User: The target is bacterial cytidine deaminase.

Target sequence: MSDNELIQRAIKMRSQALAPYSNYKVGAAVLTESGRIFGGCNIENSSYSLTICAERVALFKAVSEGETKFKALSVSTNNAGMPCGACRQVIWDICGDIPILIADDNSLIVKTESIKLLPMPFDATKLS

Starting minibinder sequence: LRELRREHDRFSRSFEREYDYLQRNAKTDEDREMLKALRNSVKHIGDRISFLESKVRNGELTAEQEREFIAFLEEDVRWAQIDKAVLEREILN

The predicted pose of the binder on its target:
């Protein structure tokens, strides 16, 4: 399974985002060790705390289908923005350290890994 | 809401002043692209604050909706600050 296929799935999922409150559309896809790909898009709620990010949709679909081990995750936004903090924590808890592919609406922009997105000795309280 | 705007603008201005320096000192393509991704994220947060300000000005949100939106954006600003600190440490160390 190529990185490009995973990225293209995230890009496709982005078009299905339900984001009436922010207009910020995100798509994501996760590749499981068994070779399956699960896609997700962000789904906003009028009670904004109930909003769910694209990465969580993809992962929760995979887990609910019985998948337990993961090889990579892609995320697509308009200009290849960073995944949100809540999603980073969920990715770590479910997948551990896996490649993370950050893409814009066309192509891979940066390939990194989940441990780099969730610095272990570091939290927001040390910044304020 | 004014505090959120003020915090974001302070961070954004500080990051923009340092951006070229961090790019020149970045040692890997990954760090350079991560800096670009962070810059894009900071811009998106600003756009979302502007969208929220418009909705509040037009009376389109309940107080609860406004508080929830602010809380999400505050968390996004916090994570952008974390990302900058991590990248700065990696680049300058």
């Amino acid at each position: 399974m190529s990185d490009n296929e995973l990225i293209q799935r995230a890009i496709k999922m982005r078009s299905q985002a339900l984001a009436p409150y922010s207009n910020y559309k995100v798509g994501a896809a996760v590749l499981t060790e068994s070779g399956r790909i699960f896609g997700g898009c962000n789904i906003e709620n009028s009670s904004y705390s109930l909003t769910i990010c694209a990465e969580r949709v993809a992962l929760f679909k995979a887990v609910s289908e019985g998948e337990t081990k993961f090889k990579a995750l892609s995320v697509s936004t308009n200009n290849a923005g960073m995944p949100c903090g809540a999603c980073r924590q969920v990715i770590w808890d479910i997948c551990g350290d896996i490649p993370i592919l950050i893409a814009d609406d066309n192509s891979l922009i940066v390939k990194t890994e989940s441990i780099k997105l969730l610095p272990m000795p570091f939290d927001a309280t040390k910044l304020s | 809401l004014r505090e959120l705007r003020r915090e974001h603008d302070r961070f954004s201005r500080s990051f923009e002043r340092e951006y070229d320096y961090l790019q020149r000192n970045a040692k890997t393509d990954e760090d350079r692209e991560m800096l670009k991704a962070l810059r894009n994220s900071v811009k998106h947060i600003g756009d979302r604050i502007s969208f929220l300000e418009s909705k509040v000005r037009n009376g389109e949100l309940t107080a609860e909706q406004e508080r929830e939106f602010i809380a999400f954006l505050e968390e996004d600003v916090r994570w952008a600050q974390i990302d900058k600190a991590v990248l700065e440490r990696e680049i300058l160390n």

All structures and binding effects here are computed, not measured. What does Ala85Ile do to the binder?

Model: Ala85, in the binder's third helix, has no steady contact with the target. Predicted binding is about the same, so the starting design remains the parent. Isoleucine finds no steady partner either. Contacts appear elsewhere, from binder His44, Trp79 and Ile82 to target Asn79, Phe122 and Pro119 respectively, without evident benefit.

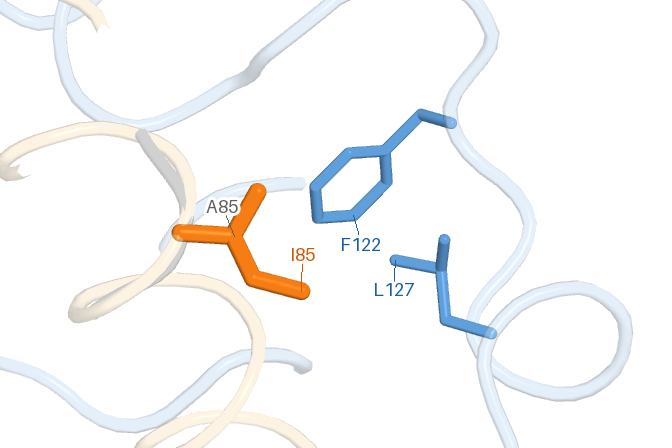
Ala85Ile is shown with the old side chain in gray, the new one in orange, and target Phe122 and Leu127 in blue. Each close-up shows one of several predicted models, with close polar atoms joined by dashes; the discussion ignores those that don't recur across predictions.

User: What about Glu33Phe/Ala37Trp?

Model: In the binder's second helix, Glu33 rests against target Val110, and Ala37 against target Met82. This mutant is expected to be a far weaker binder and is dropped. It cannot be placed reliably on the target, so its contacts are unknown. Tryptophan may be too bulky beside Met82, but either mutation could be responsible.

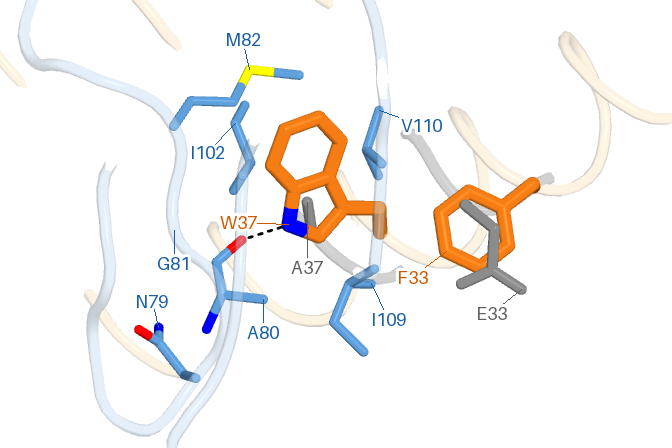
Glu33Phe/Ala37Trp is shown with target Met82, Ile109 and Val110.

User: How does Ser41Leu/Trp79His fare?

Model: Binder Ser41, in the second helix, touches target Met82 and hydrogen-bonds to its backbone. Binder Trp79, in the third, lies against target Gly85, Arg88 and Leu118. Predicted binding is far weaker, and the parent stays. No dependable bound arrangement emerges. Leucine lacks serine's hydroxyl and histidine covers less surface than tryptophan, and either loss could matter.

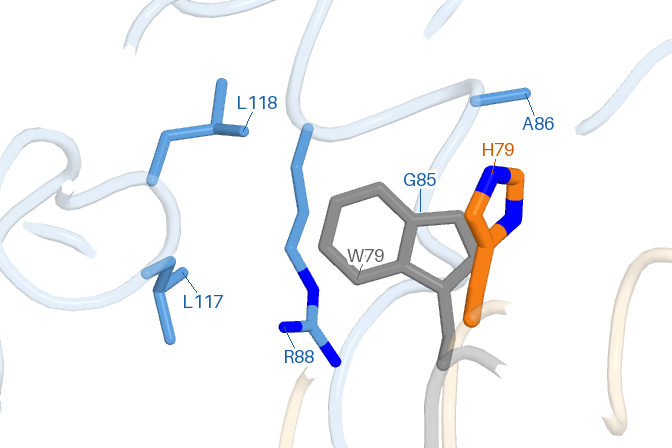
Trp79His is shown with target Gly85, Arg88 and Leu118.

User: And Asp83Ala?

Model: Asp83, in the binder's third helix, forms a salt bridge with target Arg88. The mutation is predicted to weaken binding greatly and is not kept. The binder's position on the target becomes uncertain. Alanine generally suits a helix, so the likely cause is the missing carboxylate, suggesting that this charge pair anchors the interface.

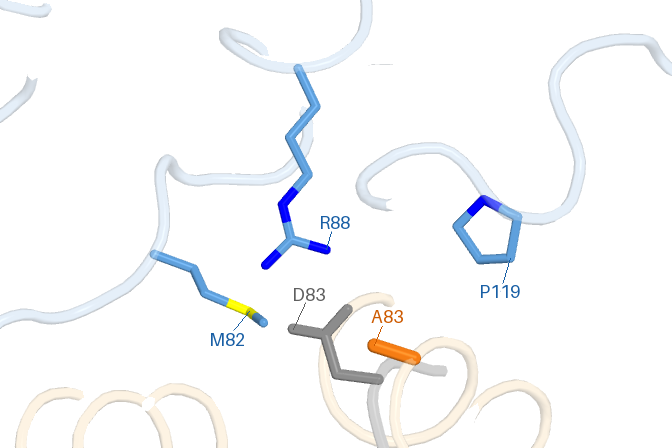
Asp83Ala is shown with target Met82, Arg88 and Pro119.

User: What does Ser41Leu do alone?

Model: It again replaces the serine bonded to the backbone of target Met82. This is a far poorer predicted binder, so the parent stands. No reliable complex is predicted, perhaps because leucine loses the hydrogen bond, crowds a tight site, or both. Since this mutation suffices for a large loss, the earlier pair says little about Trp79His.

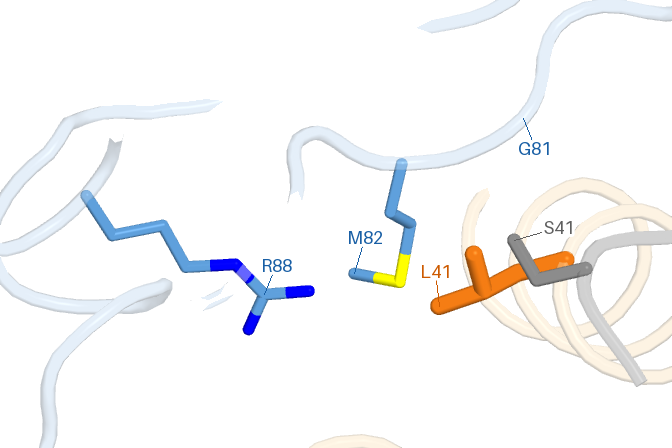
Ser41Leu is shown with target Gly81, Met82 and Arg88.

User: What happens with His44Asn?

Model: His44, in the binder's second helix, leans on Tyr24 in a target loop. Predicted binding is stronger, and this mutant becomes the parent. Asn44 keeps that contact and adds hydrogen bonds to target Tyr24 and Asn79. Its compact amide can both donate and accept hydrogen bonds, and probably has the right reach to link these two loops.

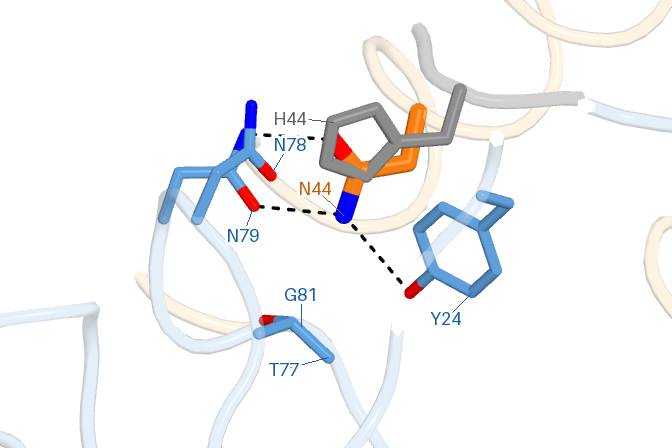
His44Asn is shown with target Tyr24 and Asn79.

User: How about Glu33Asp/Asn40His?

Model: Binder Glu33 touches target Val110, while binder Asn40, further along the second helix, meets target Asn79 and hydrogen-bonds to its backbone. Predicted binding is essentially unchanged, and neither mutation is kept. Asp33 still reaches Val110, and His40 still touches Asn79 and bonds to its backbone, so the pair seems to preserve the relevant chemistry.

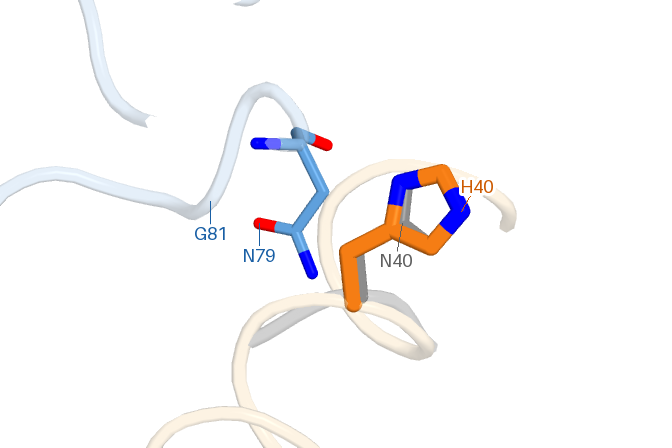
Asn40His is shown with target Asn79 and Gly81.

User: What is the effect of Arg48Gln?

Model: In the parent, Arg48 of the second helix lies against target Tyr24. The mutant is a comparable predicted binder, so arginine stays. Gln48 touches both Tyr24 and Ser22 of the target, which suggests that this contact does not need a positive charge.

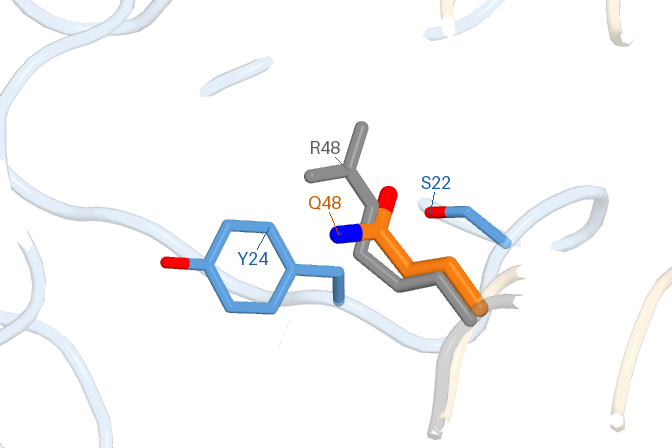
Arg48Gln is shown with target Ser22 and Tyr24.

User: And Glu33Gly?

Model: Binder Glu33 sits against Val110 on a target strand. The mutant is expected to be a stronger binder and becomes the parent, now carrying Glu33Gly/His44Asn. Gly33 only grazes target Ile109 and Val110, so added contact does not explain the gain. Removing a charge beside these hydrophobic residues may help, which would fit the lack of gain from the pair containing Glu33Asp.

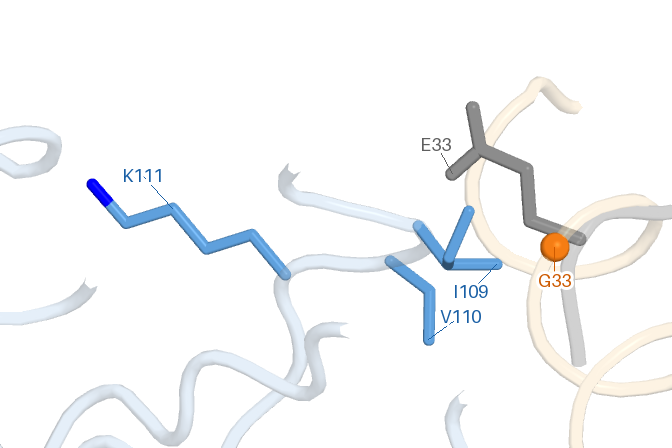
Glu33Gly is shown with target Ile109, Val110 and Lys111.

User: What does Leu38Asp/Asn44Phe do?

Model: Leu38, in the binder's second helix, just brushes target Met82, and binder Asn44 hydrogen-bonds to target Tyr24 and Asn79. Predicted binding is weaker, and the pair is dropped. Asp38 remains marginal, while Phe44 meets target Tyr24, Asn79 and Gly81 without those bonds. Binder Ser41 also loses its packing against target Met82, as does binder Lys55 against target Tyr21. The lost hydrogen bonds are a plausible cause, but so is a new charge near methionine.

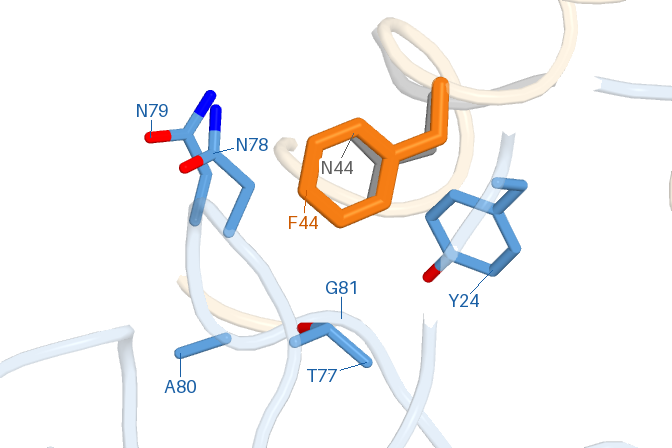
Asn44Phe is shown with target Tyr24, Asn79 and Gly81.

User: How does Glu68Gln compare?

Model: Glu68, in the binder's third helix, hydrogen-bonds to the backbone of target Tyr48. Predicted binding stays about level, and the parent is retained. Gln68 bonds to the backbones of target Tyr48 and Ser49. Backbone groups can pair with a neutral amide as well as an acid, so the charge appears dispensable.

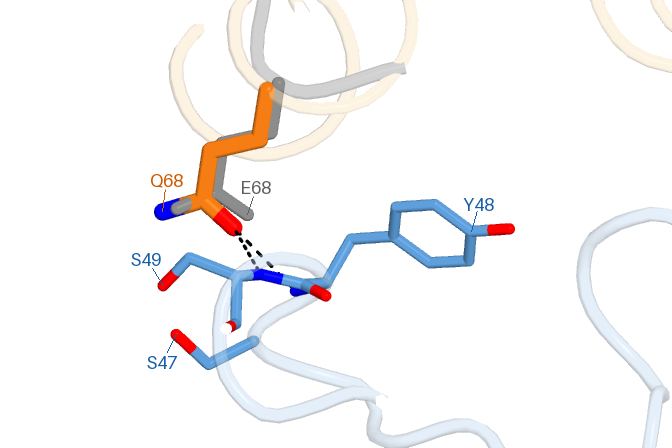
Glu68Gln is shown with target Ser47, Tyr48 and Ser49.

User: What about Leu38Ala/Phe69Ile?

Model: Binder Leu38 has only a glancing contact with target Met82, while Phe69, in the third helix, sits against target Tyr21 and Tyr48. This is a better predicted binder, and both mutations join the parent. Ala38 still hardly reaches Met82, and Ile69 keeps only Tyr48. Binder Leu61, in a loop, now meets Tyr21, while binder Trp79 loses target Leu118. Smaller nonpolar side chains may let the helices settle more comfortably, though neither mutation can be credited alone.

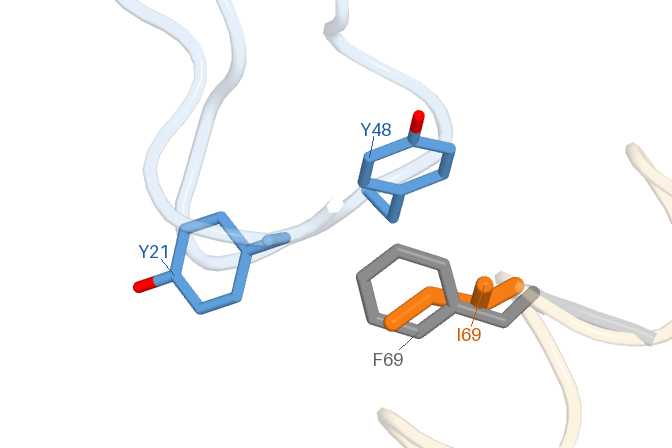
Phe69Ile is shown with target Tyr21 and Tyr48.

User: What happens with Asn40Leu/Ile82Met?

Model: Binder Asn40 hydrogen-bonds to the backbone of target Asn79, and Ile82, in the binder's third helix, skims target Pro119. The pair is predicted to weaken binding and is set aside. Leu40 touches target Asn79 and Ala80 without the bond, the new methionine still only skims Pro119, and binder Lys36 settles against target Ile109. The lost bond is a likely cause, since the tolerated His40 retains one, but Ile82Met may contribute.

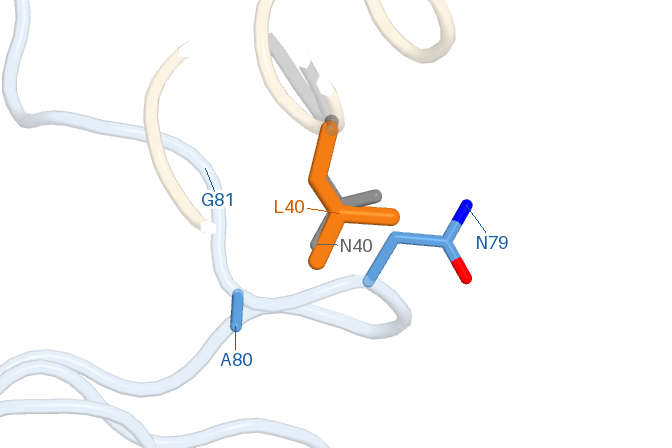
Asn40Leu is shown with target Asn79, Ala80 and Gly81.

User: And Lys36Arg/Ile69Thr?

Model: Lys36, in the binder's second helix, scarcely reaches target Ile109, while binder Ile69 rests on target Tyr48. The mutant is a poorer predicted binder, so the parent stays. Arg36 makes fuller contact with Ile109, but Thr69 nearly loses Tyr48. Threonine may be too small and polar to cover the tyrosine ring, although its effect cannot be separated from the arginine's.

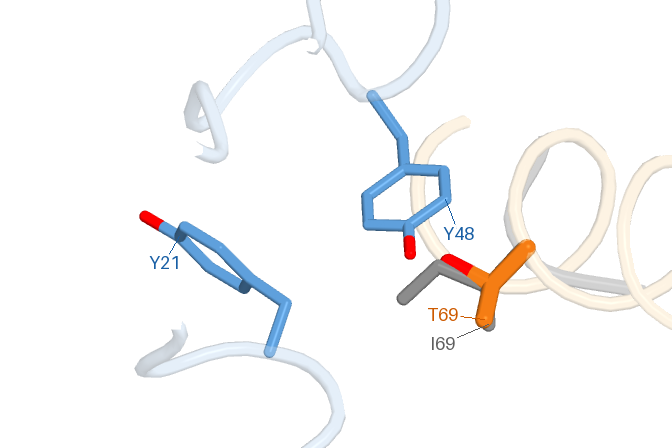
Ile69Thr is shown with target Tyr21 and Tyr48.

User: How does Phe72Trp fare?

Model: Phe72, in the binder's third helix, lies over target Tyr48 and Ser49. Predicted binding is much the same, and phenylalanine stays. Trp72 keeps both contacts and reaches target Thr51, while binder Glu68 gains contact and a hydrogen bond with target Ser47. There seems to be room for a larger ring, but no clear reward.

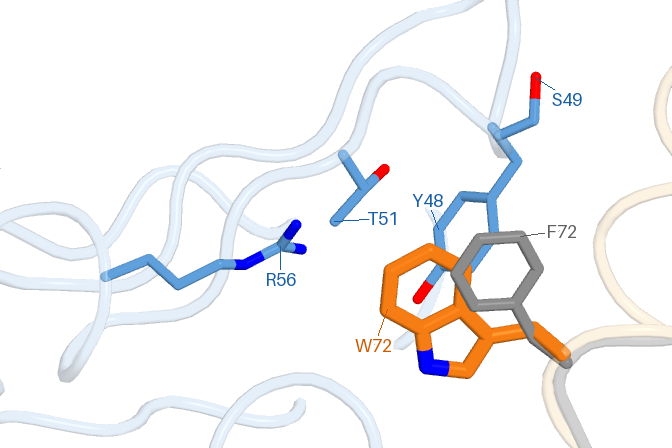
Phe72Trp is shown with target Tyr48, Ser49 and Thr51.

User: What does Glu7Trp/Glu68Met do?

Model: Glu7, in the binder's first helix, has no steady target partner, while binder Glu68 touches target Tyr48 and bonds to its backbone. The mutant is expected to bind about as well as the parent and is not adopted. Trp7 also lacks a steady partner, Met68 touches target Ser49, and binder Ile69 reaches target Tyr21. Either the hydrogen bond at position 68 matters little or the new packing offsets its loss.

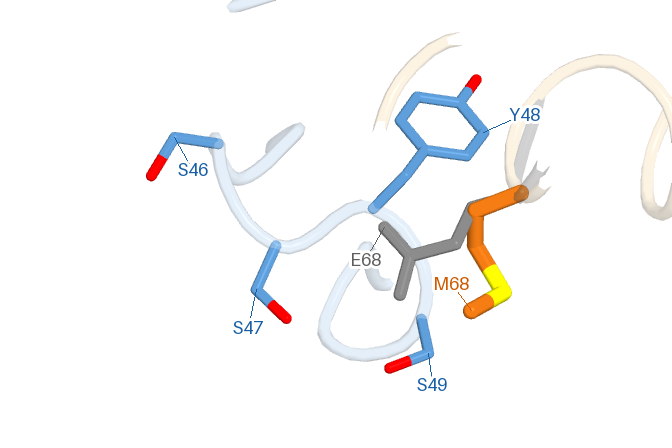
Glu68Met is shown with target Ser47, Tyr48 and Ser49.

User: How about Ser41Thr?

Model: Binder Ser41 touches target Met82 and hydrogen-bonds to its backbone. Predicted binding is about unchanged, so serine stays. Thr41 preserves both interactions. Set beside the leucine result, this suggests that the site accepts a small side chain bearing a hydroxyl.

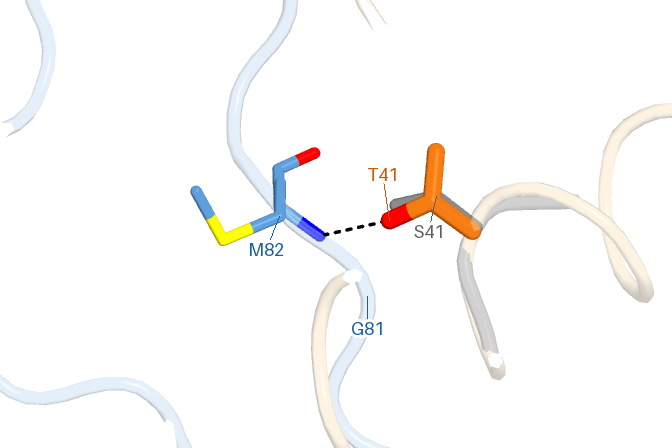
Ser41Thr is shown with target Gly81 and Met82.

User: Which design comes out best overall?

Model: The parent carrying Glu33Gly/Leu38Ala/His44Asn/Phe69Ile does, and it is expected to be a far stronger binder than the starting design.

Its sequence is: LRELRREHDRFSRSFEREYDYLQRNAKTDEDRGMLKAARNSVKNIGDRISFLESKVRNGELTAEQEREIIAFLEEDVRWAQIDKAVLEREILN

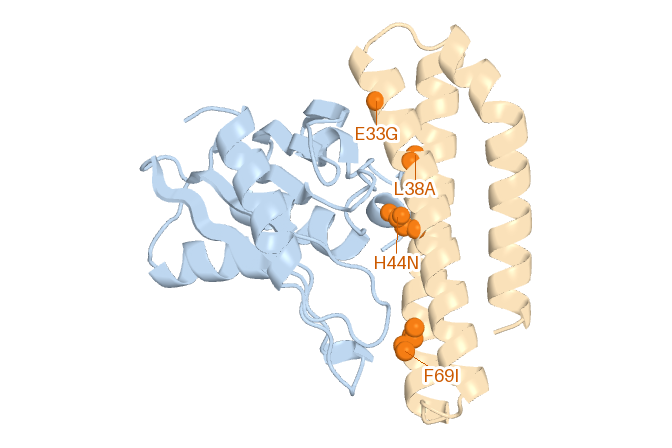
The whole final complex is shown with the target in pale blue, the binder in pale orange, and the side chains that differ from the start as orange spheres.

User: What does this target want from a binder?

Model: The predictions favor a few well-placed polar groups on the binder's second and third helices. Single mutations support an aspartate at 83 facing target Arg88, serine or threonine at 41 for the backbone of target Met82, and asparagine at 44 linking target Tyr24 and Asn79. Paired mutations suggest, less firmly, a hydrogen-bonding residue at 40 and a hydrophobic one at 69 against target Tyr48. Less bulk is favored in places: glycine at 33, and alanine at 38 together with isoleucine at 69.

The modelled interface also pairs binder Glu30 with target Thr112 and Lys116, binder Met34 and Ala37 with target Met82, binder Phe51 with target Tyr21, binder Trp79 with target Gly85 and Arg88, and binder Val86 with target Pro119, though no mutant isolates their contributions. Binder positions 7, 48, 68, 72 and 85 tolerate the replacements tried, and extra contacts alone do not ensure stronger predicted binding.

The predictions argue most clearly against removing the acid at 83 or placing leucine at 41. With the doubt that attends paired mutations, they also disfavor large aromatics at 33 and 37, nonpolar replacements at 40 and 44, an acid at 38, and a small polar side chain at 69.